Side-chain replacements in a minibinder against a bacterial DUF3806 protein

The starting design is an 84-residue, mostly helical minibinder, and its target is a bacterial DUF3806 domain-containing protein. All structures and binding outcomes here are computer predictions, not measurements.

Target sequence: MSLKNLTIEELEEKFENFIFNIDDYLESFIDKAEEQGYNLDYSTNSLNDLENYLTKNKIDKDNDDVNDAAAYFGEVVRKNYGGNWICSLDIENNSLYYGKPVIVGHTQPKDLQLSPFDSVLIFVIRPRKNHFLKVVKNHIDPEELDLDEFPTENG

Starting binder: MLIEIFEKIADDVVEEVKRRNGGSPKSNRISYKEAIKLIFRKLKKYKDKIPESLSYQLREGYELLSDDDEEEDAEEIVEEFLNL

Structure prediction before any mutation:
Amino acid sequence: MSLKNLTIEELEEKFENFIFNIDDYLESFIDKAEEQGYNLDYSTNSLNDLENYLTKNKIDKDNDDVNDAAAYFGEVVRKNYGGNWICSLDIENNSLYYGKPVIVGHTQPKDLQLSPFDSVLIFVIRPRKNHFLKVVKNHIDPEELDLDEFPTENG
Amino acid sequence: MLIEIFEKIADDVVEEVKRRNGGSPKSNRISYKEAIKLIFRKLKKYKDKIPESLSYQLREGYELLSDDDEEEDAEEIVEEFLNL
């Protein structure tokens, strides 16, 4: 179901639930990872351990651990670069993340949003080494899309 | 307004994938990298309508998916990428 089918009130309620429970999600997730020898200490270096945990445990897009991993990744960004969680509700300027919890204020473009949930989903579907570090790098030194690089369509 | 543009692009990508696959109703499959290329080619004529913040979001998706050889249903790719 598309998030665009939910009312703004419903989206805000989902977001408030996430924020209300985030510390419990994080504590439980970090404990599980530590039992397996991973060190999730909120450093950017710990993102390697996050990737290894997700791969080792074969977490897929339907696993509840996706939500915990997203909370963890977002907190790594917030603790190391600043910013706050918001519910993305500006469909005109941020439609790709509309309805999702995002980090904002972590980088120089004030309105640039980072979606930890999308970042984790991409990784679990298509794992690549250093994925989360690449997401961080793209946000700290961001580039705009240059559509002139693409061929003109013949009709 | 921008959502309407994205919906049209999604439809156009799905139709082009069907055309590339010989019109077979059971084959809507395309790689992420080829789908992303199609999306961006179709976006080009709307470049003046893309807000700066969305331009960063689109660039991020391109950077993460443009060399991804995994195949999926075209409709799934465009809905995921454009958040439809």

The binder's second helix lies along the target's loop from Leu145 to Glu153. Its third helix runs from target Asn93 and Leu96, past the acidic Glu143 and Glu144, to the helix bearing His131 and Val135. Each step alters the running best, initially this design, and is compared with it. Replaced residues are always the binder's.

Step 1. Lysine goes in place of Pro51, which rests on target Asn93, and glutamine in place of Arg59, which forms salt bridges with target Glu143 and Glu149. Predicted affinity is far lower, and no reliable pose emerges. Losing a positive charge beside acidic residues may be responsible, as may losing proline's rigidity.

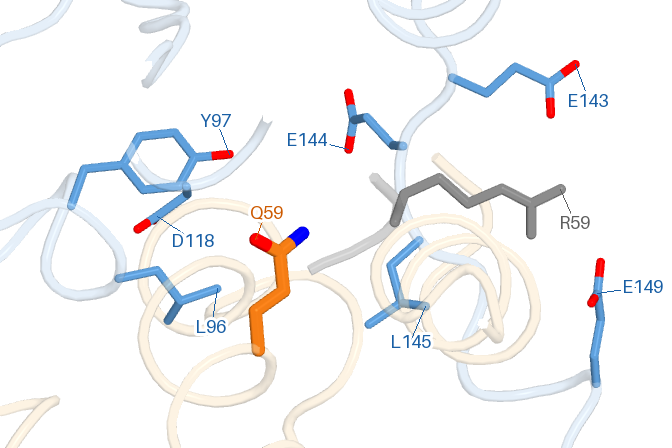
Glutamine in place of Arg59, overlaid on the earlier pose near target Glu143 and Glu149, with the old side chain gray, the new one orange and target residues blue. Dashes in these pictures mark polar contacts in a single prediction; the text counts only contacts that most of the models share.

Step 2. Alanine goes in place of Lys44, which touches target Leu147 and hydrogen-bonds to Thr152 and the Phe150 backbone, and tyrosine in place of Glu70, which grazes target Arg126. The pair is computed to be unfavorable. Tyr70 settles against Arg126, but Ala44 keeps only the Leu147 contact, so the missing hydrogen bonds are a plausible cause.

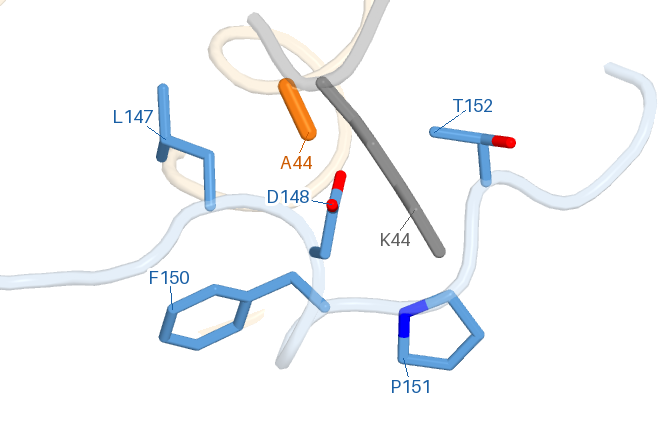
Alanine in place of Lys44, with target Leu147, Phe150 and Thr152.

Step 3. Lysine goes in place of Ser55, which touches target Glu144 and hydrogen-bonds to the Leu145 backbone. This is predicted to boost binding, and the variant becomes the running best. The backbone-to-backbone bond with Leu145 survives, and binder Tyr56 gains a hydrogen bond to Glu144. Lys55 forms no salt bridge, but its charge probably suits this acidic loop.

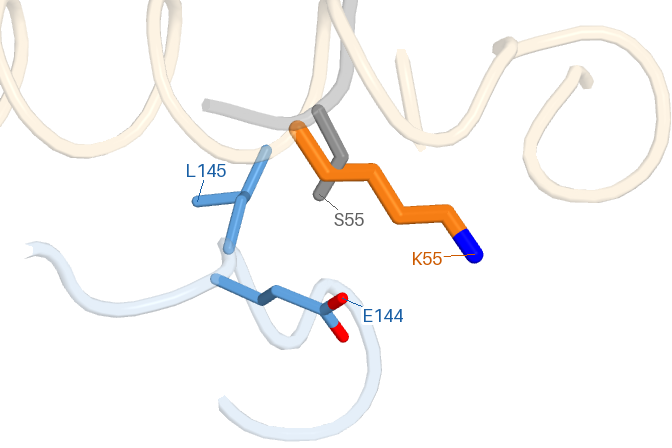
Lysine in place of Ser55, with target Glu144 and Leu145.

Step 4. Lysine goes in place of Tyr62, which lies against target Phe150, and leucine in place of Glu80, which touches target Leu121 and Ile125 near the like-charged Asp118. Together they are predicted to diminish binding sharply. Lys62 pairs with target Glu149 and Leu80 adds target Ile122, but the pose shifts, and binder Phe40 and Leu43 lose hydrophobic contacts. The new interactions may not repay that lost packing.

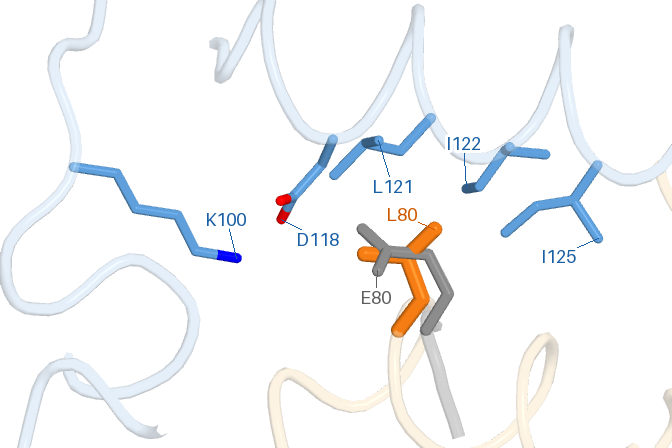
Leucine in place of Glu80, with target Asp118, Leu121, Ile122 and Ile125.

Step 5. Glutamate goes in place of Lys55, whose backbone bonds to that of target Leu145. The replacement is computed to be strongly unfavorable, and the model cannot place the binder with confidence. Repulsion from the acidic loop would explain the order at this position: lysine, then serine, then glutamate.

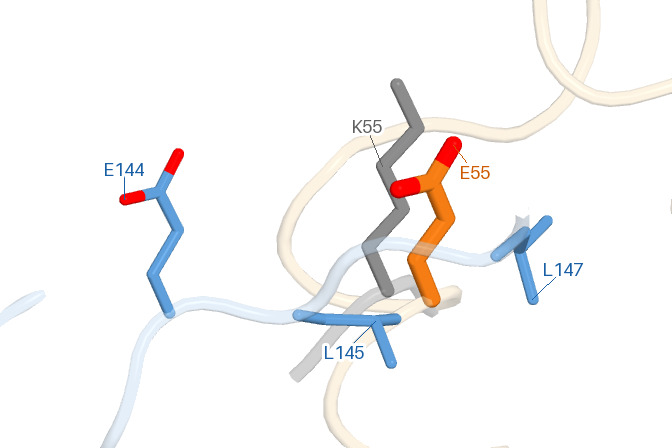
Glutamate in place of Lys55, with target Glu144, Leu145 and Leu147.

Step 6. Phenylalanine goes in place of Leu82, which only brushes target Leu96. Predicted affinity is lower. The ring makes no firmer contact, and binder Tyr56 loses its hydrogen bond to target Glu144, but the contacts offer no clear explanation.

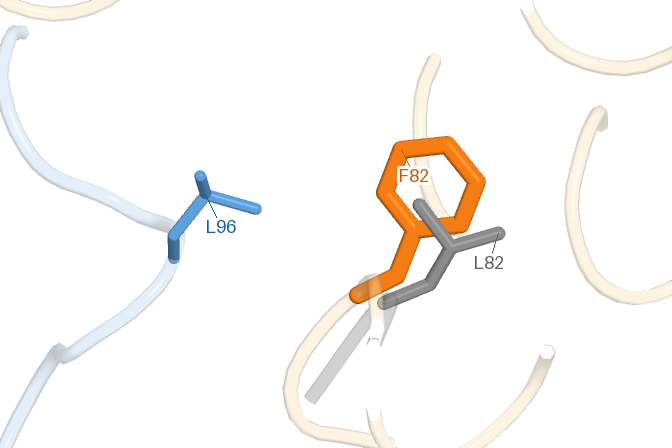
Phenylalanine in place of Leu82, with target Leu96.

Step 7. Leucine goes in place of Arg41, which leans on target Pro151, and glutamine in place of Asp67, which has a salt bridge to target Lys134. The combination is predicted to be very harmful. Leu41 touches Pro151 and Glu153, while Gln67 bonds to target Arg128 through its backbone. Each replacement removes a charge complementary to its surroundings, so either could be costly.

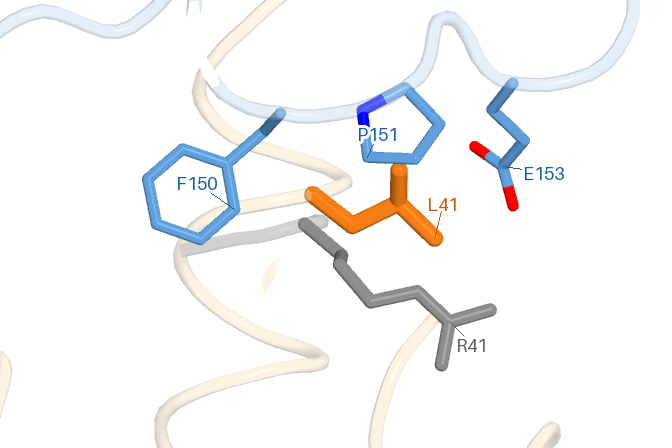
Leucine in place of Arg41, with target Phe150, Pro151 and Glu153.

Step 8. Phenylalanine goes in place of Leu2, which skims target Glu92 and Ser95, and serine in place of Asn83, which hydrogen-bonds to target Lys4, Lys100 and the backbone of Ser95 and Leu96. These are predicted to diminish binding. Neither new residue holds a lasting contact, and serine may be too short to maintain asparagine's network.

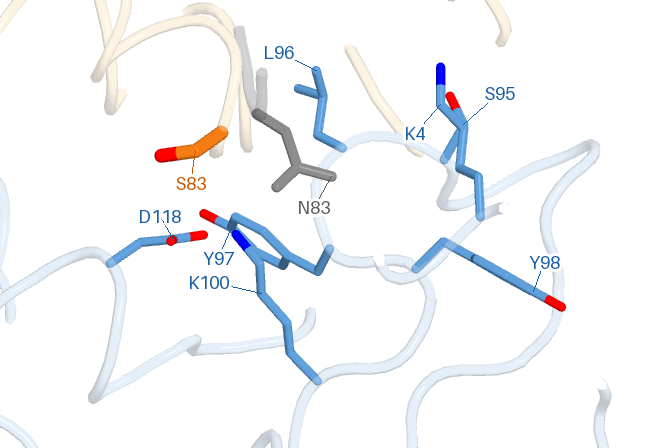
Serine in place of Asn83, with target Lys4, Ser95, Leu96 and Lys100.

Step 9. Tryptophan goes in place of Lys44, the hydrogen-bond partner of target Phe150 and Thr152, and proline in place of Glu80, which sits on target Leu121 and Ile125. Predicted affinity is much lower, with no dependable pose. Tryptophan is unlikely to reproduce lysine's bonds, and proline may distort the binder's fourth helix.

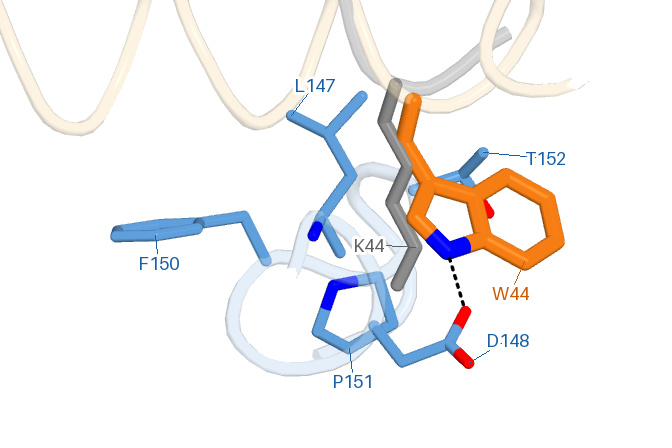
Tryptophan in place of Lys44, with target Leu147, Phe150 and Thr152.

Step 10. Tyrosine goes in place of Glu60, which touches target Asn138 and hydrogen-bonds to His139, and glutamine in place of Glu76, which touches target Ile125 and pairs with Lys61. The result is computed to be highly unfavorable. Gln76 trades its salt bridge for a bond to the Ile125 backbone. Tyr60 loses His139 and reaches target Val135, perhaps crowding binder Leu64, which loses its hold there.

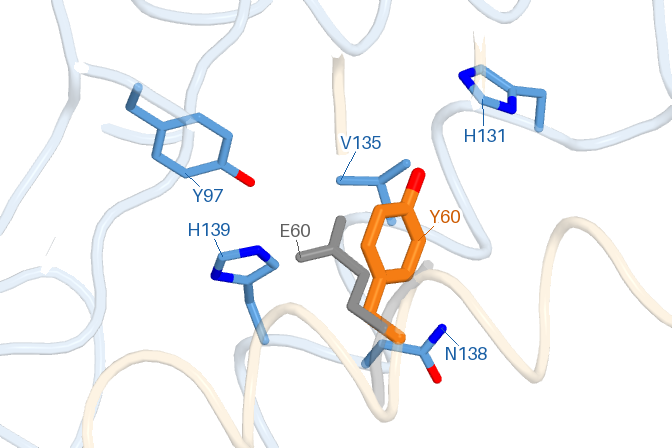
Tyrosine in place of Glu60, with target Val135, Asn138 and His139.

Step 11. Tyrosine goes in place of Lys47, which lies on target Leu147 and forms a salt bridge with Asp148. This single replacement is predicted to be severely harmful, leaving the pose uncertain. A ring could cover leucine but cannot supply the charge, which suggests that the salt bridge matters.

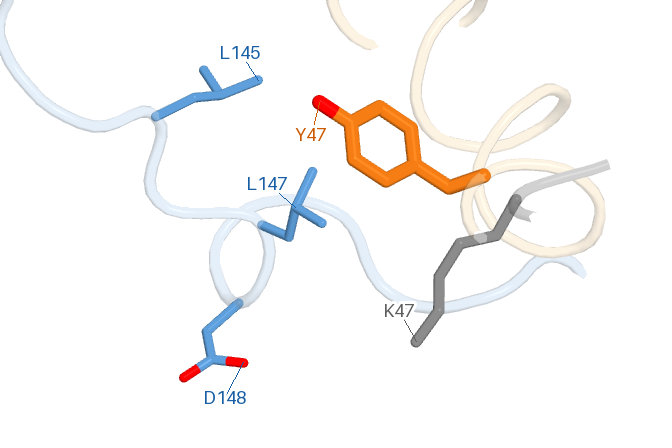
Tyrosine in place of Lys47, with target Leu147 and Asp148.

Step 12. Leucine goes in place of Arg59, the partner of target Glu143 and Glu149, and glutamate in place of Leu64, which nestles against target His131, Lys134 and Val135. Predicted affinity is far lower, and no convincing complex appears. As in step 1, position 59 loses its charge, though putting a carboxylate on a partly hydrophobic patch could also be responsible.

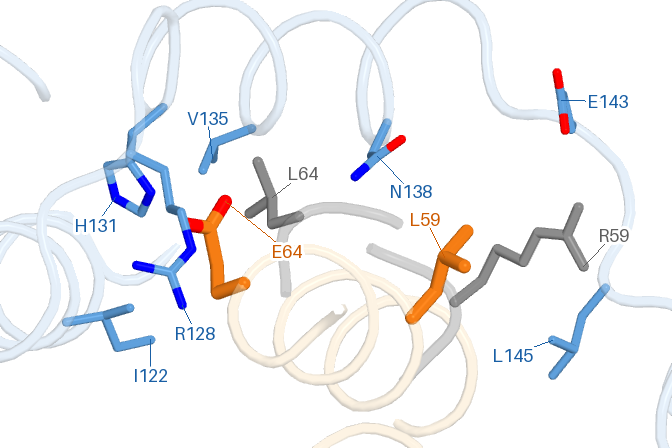
Glutamate in place of Leu64 and leucine in place of Arg59, with target His131, Val135, Glu143 and Leu145.

Step 13. Glutamate goes in place of Tyr32, which rests against target Arg126. The replacement is predicted to be harmless but no real gain, and is not carried forward. Glu32 forms salt bridges with target Arg126 and Arg128, which may merely offset the lost ring contact.

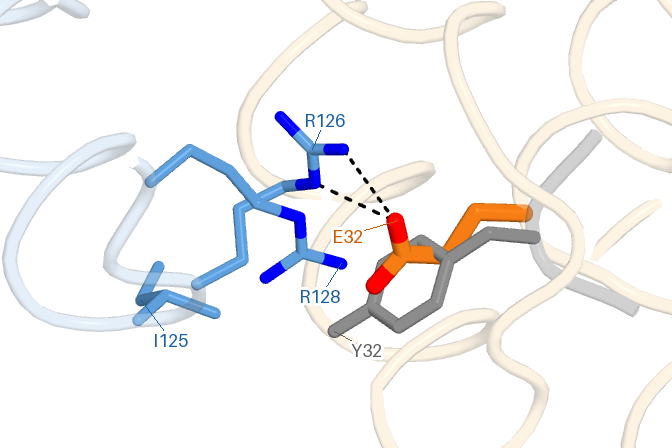
Glutamate in place of Tyr32, with target Arg126 and Arg128.

Step 14. Valine goes in place of Tyr32, still against target Arg126, and also in place of Ser53, which hydrogen-bonds to target Asn94 and the Asn93 backbone. The pair is predicted to boost binding greatly and joins Lys55 in the running best. Val32 hardly reaches Arg126, while Val53 fits against target Asn94, Asp111 and Leu112. That added packing is a likely reason, although neither valine is tested alone.

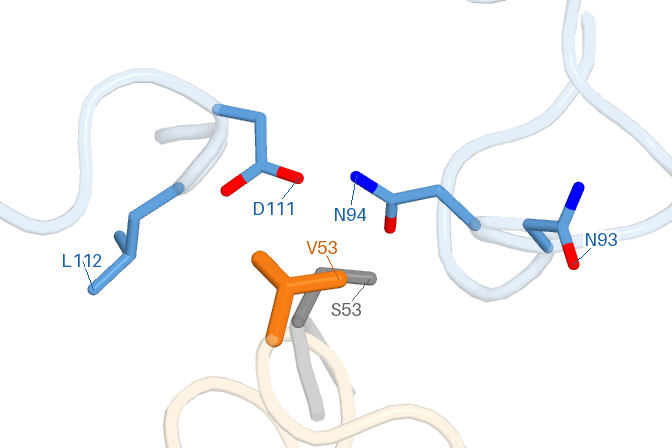
Valine in place of Ser53, with target Asn93, Asn94, Asp111 and Leu112.

Step 15. Arginine goes in place of Lys44, still bonded to target Phe150 and Thr152, and methionine in place of Leu65, which grazes target Ile122. This is computed to be very unfavorable. Met65 packs against Ile122 and Arg126. Arg44 keeps the Phe150 bond and pairs with target Asp148, but loses Thr152. Lysine's particular fit may matter more than charge, though methionine could be the cause.

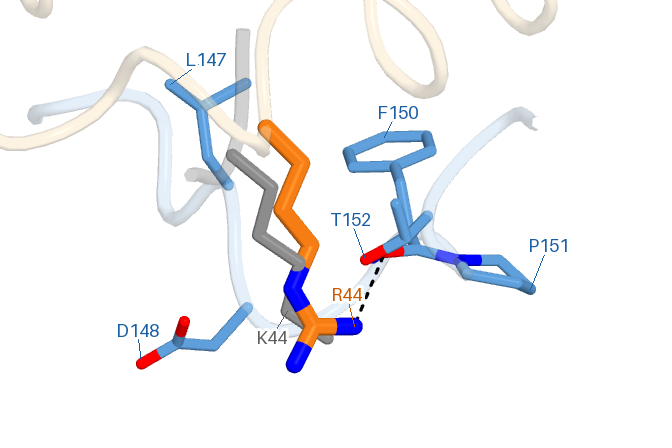
Arginine in place of Lys44, with target Asp148, Phe150 and Thr152.

Step 16. Isoleucine goes in place of Leu2, which now touches target Glu92 and Asn93, and methionine in place of Leu65, at the edge of target Ile122. Binding is predicted to diminish steeply. Ile2 only skims Glu92, Met65 has no stable contact, and binder Lys44 loses its bond to target Thr152. Methionine is shared with step 15, making it suspect without isolating it.

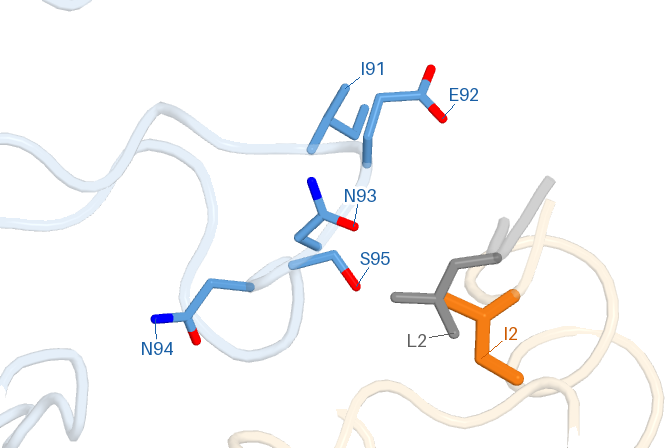
Isoleucine in place of Leu2, with target Glu92 and Asn93.

The best design overall comes from step 14 and carries Val32, Val53 and Lys55. Its predicted affinity is far higher than the starting design's, and its interface is modelled with confidence.

Final binder: MLIEIFEKIADDVVEEVKRRNGGSPKSNRISVKEAIKLIFRKLKKYKDKIPEVLKYQLREGYELLSDDDEEEDAEEIVEEFLNL

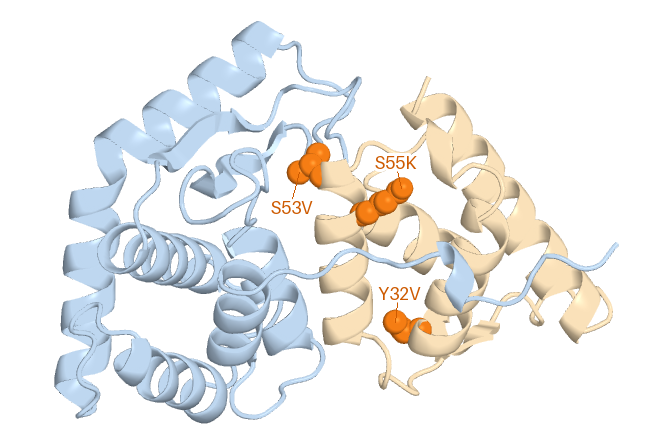
The final complex, with the target pale blue, the binder pale orange and the side chains that differ from the start as orange spheres.

The predictions favor positive charge facing the target's acidic loop. Single replacements support lysine at binder positions 47 and 55, while paired ones suggest keeping Lys44 and Arg59. In the modelled interface, binder Phe40, Leu43, Leu58 and Tyr62 cover target Leu145, Leu147 and Phe150, Tyr56 lies between target Leu112 and Glu144, and Leu64 rests on target Val135. A small hydrophobic residue appears to suit position 53, with hydrogen-bonding side chains at 60 and 83, while position 32 seems tolerant. The predictions argue against glutamate at 55, tyrosine at 47 and phenylalanine at 82, and less certainly against methionine at 65 or any substitute tried at 44 or 59.